Client: A phenylalanine sits on one strand of the site I care about, in a 2'-5' RNA ligase family protein from Micromonosporaceae.

The target: MGIDEGESWPSCSTRRPRRSTATYQEALRPFPGLDLIPPTWLHLTMQGIGFLDDLSDDRVAELDRAIRQKLAQTPTPVVTFHRPVVRPEAIYLPALPSEPVAAVRNAVRAVIGDVLGPDSVELAPEHVQGYRPHVSIAYSNTAQPAEPIAAALAQVEAAPVKVALHQVALLEFHRDNRMYEWTRSEQVRIGY

The starting 63-residue minibinder: VRAVFLAAEMPGLDSDDYDYSDDDFNGMSVEELDRRAEEEYALVLVDPFSLRYAERSGTPPFP

This is the structural model for those sequences.
């Protein structure tokens, strides 16, 4: 698309050059075995809490209060996102470096242990090297080779994005539409 | 089945409200960021039965 002079207000000079997820997702659109994740459902998971059926409203309220107190005293993580990686189940942007987000996760894990008991903290190490914070942009729904997808992503020209994570939320997730979506969101600030 | 997670909502990755004021990408060059991404690539993606992982614990399968 060429540069247009005299265009009206939003299309004139401000392309959305900082929207790397949308640019990567356009490169993924030709691959029918991928479910692209809309902006509304983009997220970075820090910690699983439990099934809603196993948590009383009073316990959720107690967790919310304790997490809020703890994270007010936890440094705001700052991370960089750049190129997505292709994994067997998803295509995601890693949050790098991982340590600032891991510190938030570890603070939350301590609160869960205090409120629900030490056996209630999810112990699901996904990798030998531990926690890998990330934002998924597509889910796989079909077995297929990764190489054509990786090649398409490699042609994308997008800048890295540096982000301060000022907030997290307790989210009630479901997959009724084959997508991680949530019905409730209670924001909690990170940092001082 | 509903599950509770602590997560950051990331609609900011798709908006104009990103903070681009700092060219220091946490001490990493663009070349280093590219190298790290290339080190993590899988060879294949999985078939549709993998969509059931999240239904078990409410925790998504990490990558």
């Amino acid at each position: 698309m060429g540069i247009d002079e005299g265009e009206s207000w939003p299309s004139c000079s401000t392309r959305r050059p900082r929207r790397s997820t949308a640019t990567y997702q356009e490169a993924l659109r030709p691959f029918p075995g991928l479910d692209l994740i809309p902006p509304t459902w983009l997220h970075l998971t820090m910690q699983g809490i439990g099934f809603l059926d196993d948590l009383s409203d009073d316990r959720v309220a107690e967790l919310d209060r304790a997490i809020r107190q703890k994270l007010a005293q936890t440094p705001t993580p700052v991370v960089t996102f750049h190129r997505p990686v292709v994994r067997p189940e998803a295509i995601y942007l890693p949050a790098l470096p991982s340590e600032p987000v891991a510190a938030v996760r570890n603070a939350v894990r301590a609160v869960i242990g205090d409120v629900l008991g030490p056996d209630s903290v999810e112990l699901a190490p996904e990798h030998v090297q531990g926690y890998r914070p990330h934002v998924s942009i597509a889910y796989s729904n079909t077995a297929q080779p990764a190489e054509p997808i990786a090649a398409a992503l490699a042609q994308v020209e997008a800048a890295p994005v540096k982000v301060a994570l000022h907030q997290v939320a307790l989210l009630e997730f479901h997959r009724d539409n084959r997508m991680y979506e949530w019905t409730r969101s209670e924001q909690v600030r990170i940092g001082y | 089945v509903r599950a509770v997670f602590l997560a950051a909502e990331m609609p900011g990755l798709d908006s104009d409200d990103y903070d681009y004021s700092d060219d220091d990408f946490n001490g990493m060059s663009v070349e280093e960021l590219d190298r790290r991404a290339e080190e993590e690539y899988a060879l294949v993606l999985v078939d549709p039965f993998s969509l059931r992982y999240a239904e078990r614990s409410g925790t998504p399968p990490f990558p």

Consultant: That is the target's Phe51, beside the binder's opening strand. All structures and binding effects here are predicted, and none is measured. Every replacement is in the binder, made on the current lead.

Client: Do arginine in place of Leu6 and glutamine in place of Asp47 make the binder less effective?

Consultant: Yes, predicted binding is far worse, with no reliable placement. Leu6, on the strand, rests against the target's Val108, Val168 and Leu170, a greasy patch that probably rejects charge. Loop residue Asp47 only grazes the target.

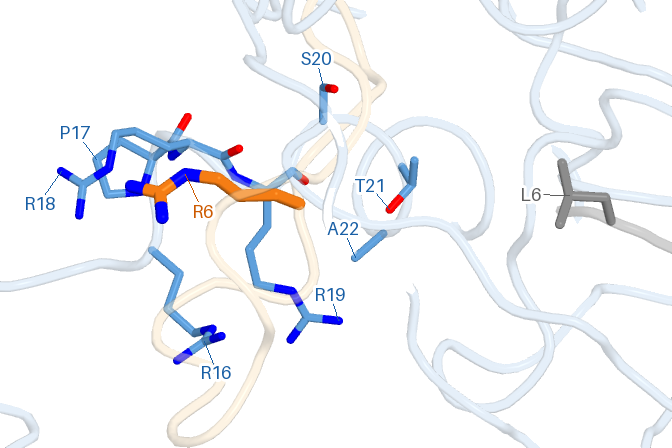
Arginine (orange) in place of Leu6 (gray), overlaid on the earlier pose, with target residues Arg16 to Ala22 (blue). Dashes in these pictures mark polar contacts in a single prediction; a bond that most other predictions lack is treated as absent in the text.

Client: Can phenylalanine in place of Leu33, with glutamate in place of Arg36, out-bind the current lead?

Consultant: No, it is predicted to fall short, its position uncertain. Both original helix residues touch the target's Leu96. Leu33 also fits against the target's Thr80, His82 and Pro160, where a ring may be too bulky.

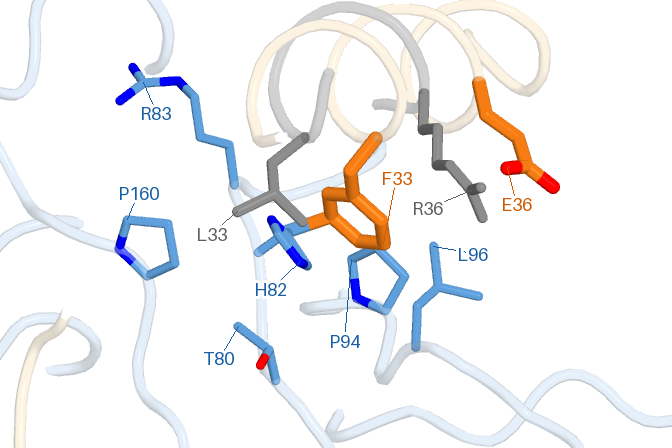
Phenylalanine and glutamate in place of Leu33 and Arg36, with target His82 and Leu96.

Client: How is binding affected by arginine in place of Val4 and lysine in place of Leu6?

Consultant: Very negatively, in the prediction, and no convincing complex forms. Val4 meets the target's Ile49, Leu55 and Leu170, so both replacements would put charge against hydrophobic surface.

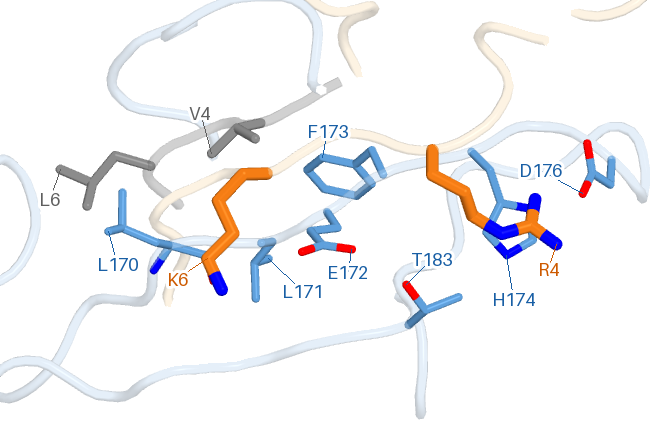
Arginine and lysine in place of Val4 and Leu6, overlaid on the earlier pose, with target Leu170 and Glu172.

Client: Does valine in place of both Ala42 and Ala54 damage the interface?

Consultant: Yes, predicted binding suffers, and the docking is unclear. Ala42's loop backbone bonds to the target's Val86, which a branched side chain might hinder. Ala54 hardly reaches the target.

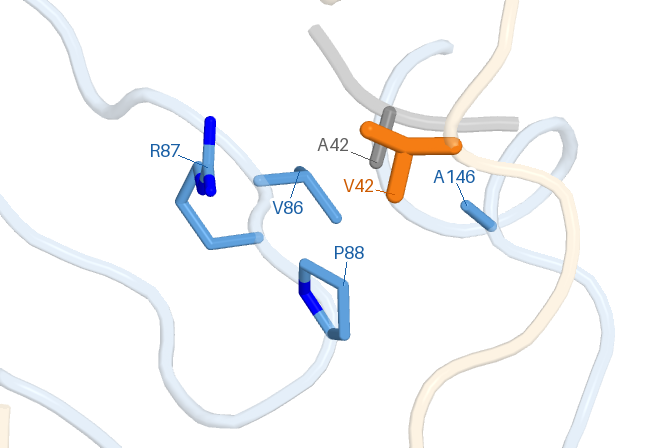
Valine in place of Ala42, with target Val86, Arg87 and Pro88.

Client: Is tyrosine in place of Phe5, with arginine in place of Ala8, a predicted improvement?

Consultant: No, roughly equal, so neither is kept. Tyrosine preserves the ring's contacts with the target's Thr45, Gly48 and Phe173. Arginine keeps the backbone bond to the target's Leu44 and reaches its Leu165.

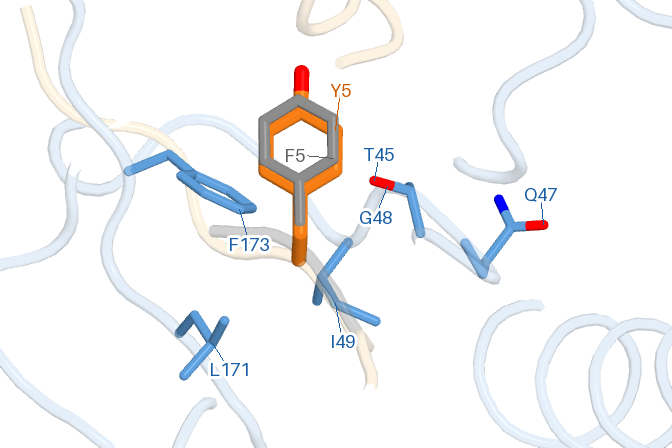
Tyrosine in place of Phe5, with target Thr45, Gly48 and Phe173.

Client: Do lysine in place of Arg36 and methionine in place of Tyr41 weaken binding?

Consultant: No, predicted binding is about equal, and the current lead stays. Lysine still touches the target's Leu96. Methionine retains the target's Val85 and Val86 but loses the bond to its Pro84, which seems dispensable here.

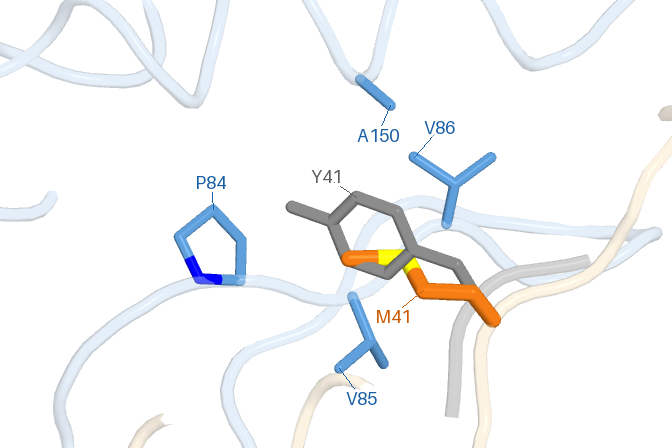
Methionine in place of Tyr41, with target Pro84, Val85 and Val86.

Client: Can a variant with isoleucine in place of Asn26, glutamate of Arg56, asparagine of Thr59 and leucine of Pro61 out-bind the current lead?

Consultant: No, it is expected to fall short, without a dependable pose. Loop residue Asn26 hydrogen-bonds to the target's Val78 and Thr80, as isoleucine's side chain cannot. The other three are peripheral, making this the likeliest cause.

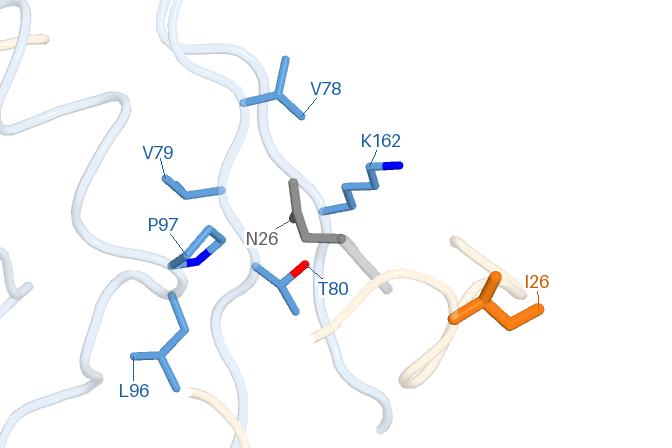
Isoleucine in place of Asn26, overlaid on the earlier pose, with target Val78 and Thr80.

Client: How is binding affected by valine in place of Leu6, asparagine of Leu13, tryptophan of Asp47 and lysine of Pro48?

Consultant: Predicted binding drops sharply, leaving the arrangement unresolved. Valine may underfill Leu6's pocket, while asparagine brings polarity where Leu13 meets the target's Phe81 and Val135. This round cannot separate the four.

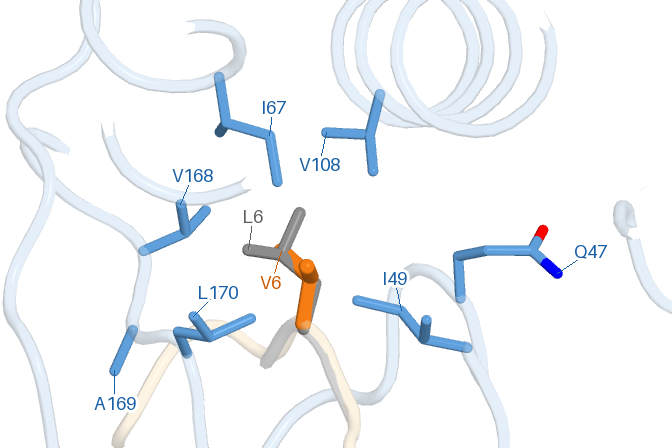
Valine in place of Leu6, with target Val108, Val168 and Leu170.

Client: Do arginine in place of Ala8 and glutamate in place of Asp34 damage the interface?

Consultant: Yes, modelled binding suffers, and the new contacts are uncertain. Asp34, on the helix, hydrogen-bonds to the target's His82 and pairs with its Arg83. Arginine is tolerated alongside Tyr5, so glutamate's extra length is the suspect.

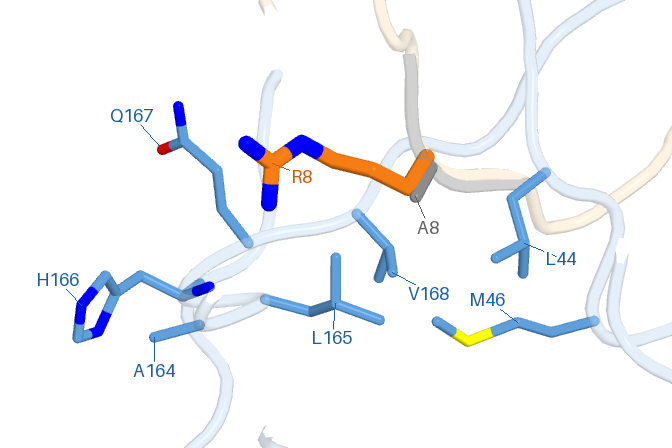
Arginine in place of Ala8, with target Leu44 and Leu165.

Client: Is glutamate in place of Arg2, with phenylalanine in place of Leu43, a predicted improvement?

Consultant: Yes, and both carry forward. These loop positions lose a salt bridge to the target's Asp176 and a backbone bond to its Ala146. However, the binder shifts, bringing Ala3, Val4 and Phe5 against the target's Phe173, Leu52 and Tyr180 respectively, which may outweigh the losses.

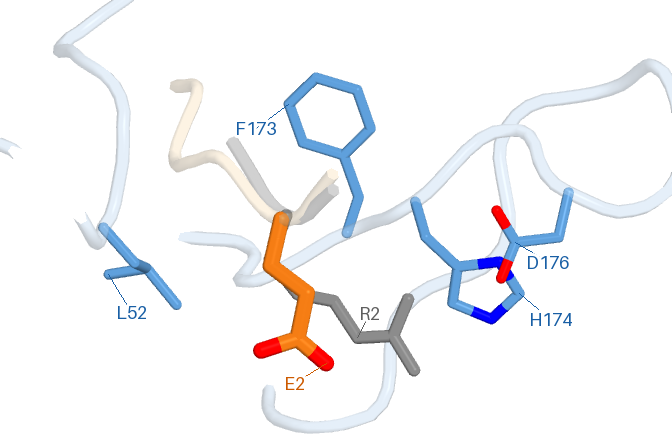
Glutamate in place of Arg2, with target Leu52 and Asp176.

Client: Does isoleucine in place of both Phe5 and Arg36 make the binder less effective?

Consultant: Yes, far less by prediction, with no trustworthy pose. Branched isoleucine may fit poorly where Phe5 meets the target's Leu171, Phe173 and Tyr180. Nor can it make the salt bridge Arg36 now forms with the target's Glu99.

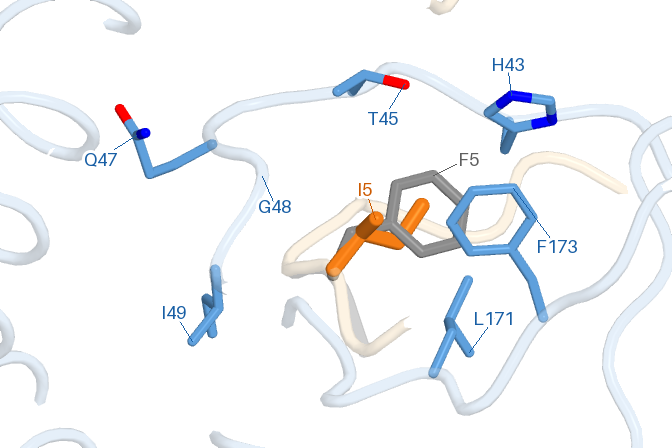
Isoleucine in place of Phe5, with target Leu171 and Phe173.

Client: Can a variant with methionine in place of Phe5, isoleucine of Glu9, leucine of Met10 and phenylalanine of Tyr18 out-bind the current lead?

Consultant: Yes, it is predicted to, and all four are kept, with credit unassigned. Flexible Met5 holds the target's Leu171, Phe173 and Tyr180. Ile9 gives up hydrogen bonds but may better suit the target's nonpolar Ala169, Leu171 and Trp182. In the loop, Leu10 keeps the target's Phe81, while Phe18 moves toward its Val78 and Ala164.

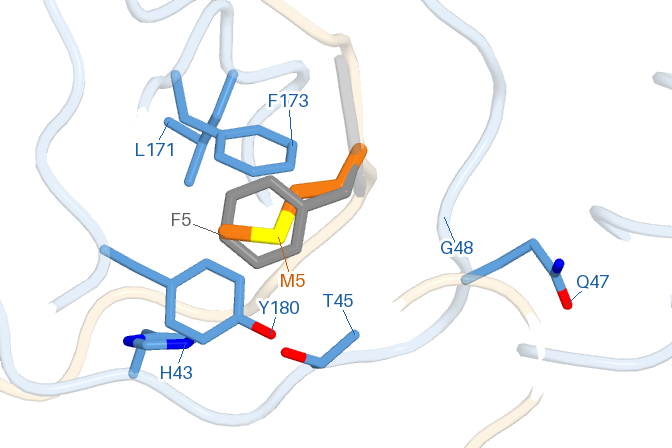
Methionine in place of Phe5, with target Leu171, Phe173 and Tyr180.

Client: How is binding affected by glutamate in place of Val1 and proline in place of Ala42?

Consultant: Positively, as computed, making this the current lead. Pro42 gains a backbone bond to the target's Arg87, and Val44 one to its Gln129, perhaps because proline stiffens the loop. Glu1 still touches the target's Phe51, despite sitting near its like-charged Asp53.

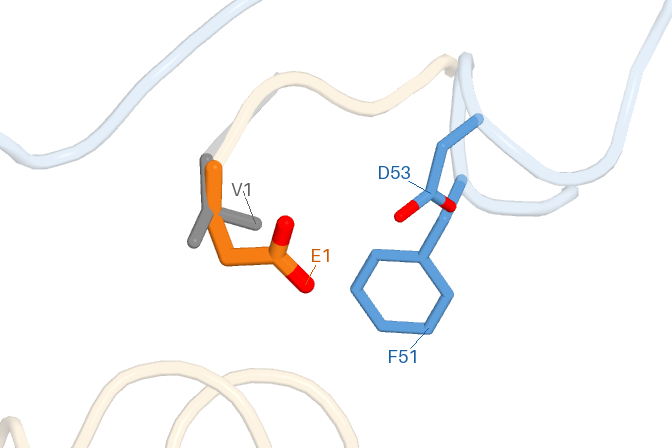
Glutamate in place of Val1, with target Phe51 and Asp53.

Client: Do tryptophan in place of Phe25 and leucine in place of Phe49 damage the interface?

Consultant: Yes, predicted binding suffers badly. Trp25 loses the target's Thr80, and neighboring Asn26 loses its bonds to the target's backbone, suggesting the larger ring displaces the loop. Leu49, on the second helix, still meets the target's Phe51 and Phe173, though without an aromatic face.

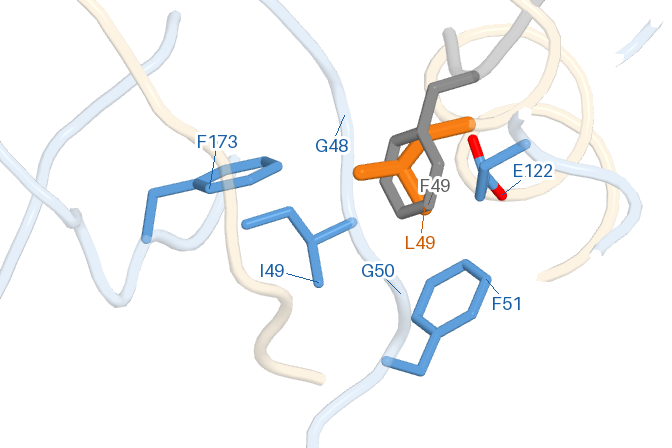
Leucine in place of Phe49, with target Phe51, Glu122 and Phe173.

Client: Is a variant with tyrosine in place of Ala3, serine of Val4, isoleucine of Phe18 and leucine of Asp34 a predicted improvement?

Consultant: No, a large step backward, with no settled placement. Tyrosine may crowd the target's Phe51 and Phe173, serine offers little to its Ile49 and Leu170, and leucine cannot pair with its Arg83. Any could contribute, as could altering Phe18, now against the target's Val163.

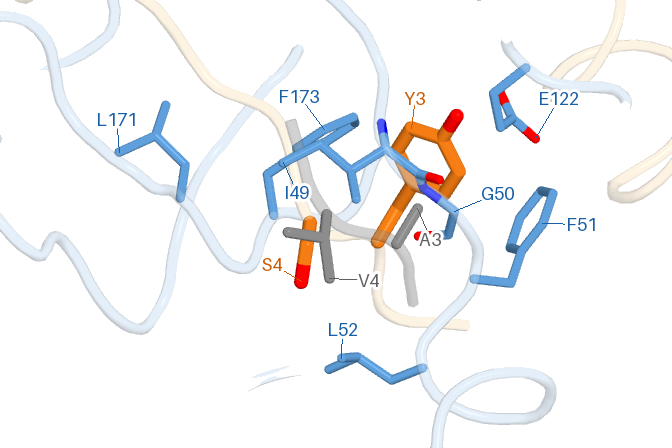
Tyrosine and serine in place of Ala3 and Val4, with target Ile49, Phe51 and Phe173.

Client: Do phenylalanine in place of Ala8 and histidine in place of Phe43 weaken binding?

Consultant: Yes, greatly, in the prediction. Phe8 adds packing against the target's Met46 and Val168, and His43 bonds to its Ala146. Yet the binder shifts, so Met5 leaves the target's Tyr180 and Phe25 its Thr80. Local gains seemingly cost the wider fit.

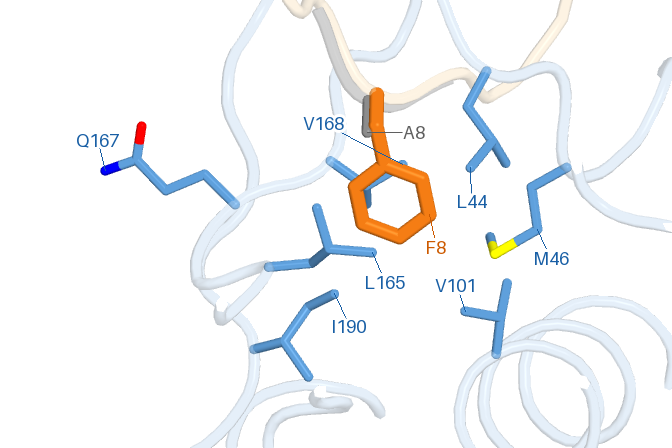
Phenylalanine in place of Ala8, with target Met46, Leu165 and Val168.

Client: Can a variant with alanine in place of Glu2, tryptophan of Pro42, lysine of Arg52 and isoleucine of Phe62 out-bind the current lead?

Consultant: No, it is predicted to fall short. The loop around Trp42 loses backbone bonds to the target's Arg87 and Gln129. The other replacements largely preserve their contacts, so losing proline may matter most.

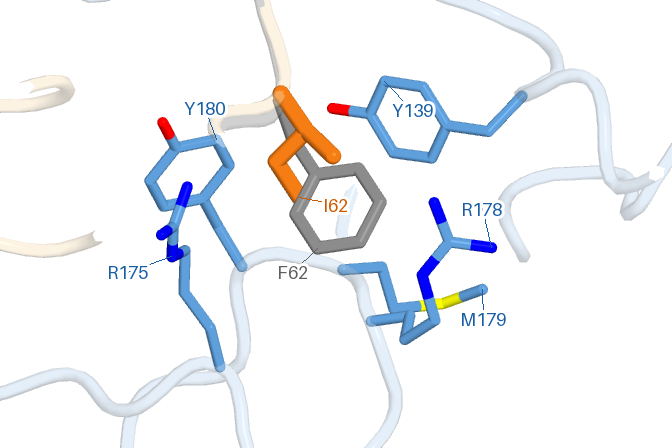
Isoleucine in place of Phe62, with target Tyr139, Arg175 and Tyr180.

Client: How is binding affected by glutamine in place of Met5 and glycine in place of Pro42?

Consultant: Very negatively, as modelled, and no clear complex emerges. Glutamine is probably too polar for the target's Leu171 and Phe173, and glycine may loosen the loop beside its Arg87.

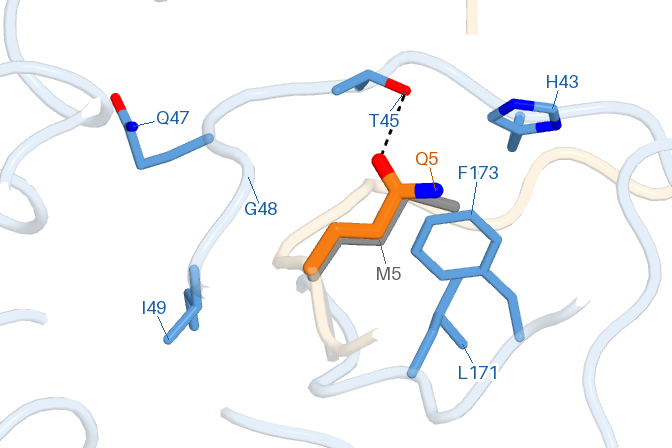
Glutamine in place of Met5, with target Leu171 and Phe173.

Client: Which design is best overall?

Consultant: The one carrying Glu1, Glu2, Met5, Ile9, Leu10, Phe18, Pro42 and Phe43. It is predicted to bind far better than the start, with a confidently modelled interface.

Its sequence: EEAVMLAAILPGLDSDDFDYSDDDFNGMSVEELDRRAEEEYPFVLVDPFSLRYAERSGTPPFP

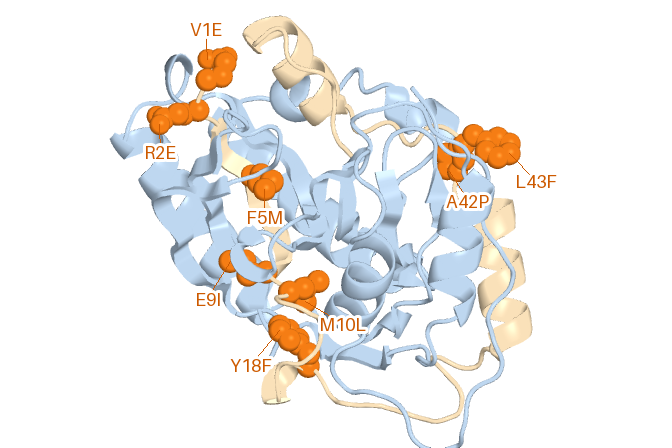
The whole final complex, target pale blue and binder pale orange, with side chains that differ from the start as orange spheres.

Client: What does this target want from a binder?

Consultant: The predictions favor a strand whose backbone pairs with the target along Leu42 to Leu52 and Ala169 to Phe173. It carries hydrophobic side chains at binder positions 4, 5, 6 and 9, with methionine or an aromatic ring at 5, and small ones at 3 and 8. Beyond it, they favor Phe25 and hydrogen-bonding Asn26 beside the target's Thr80, Leu33 and Asp34 near its His82 and Arg83, Pro42 by its Arg87, and Phe49 against its Phe51.

They disfavor charged or polar side chains replacing the nonpolar ones at binder positions 4 to 6, large rings at 3 and 8, extra bulk at 25 and 33, and valine, tryptophan or glycine at 42. Because every round combines replacements, each single-position preference remains an inference.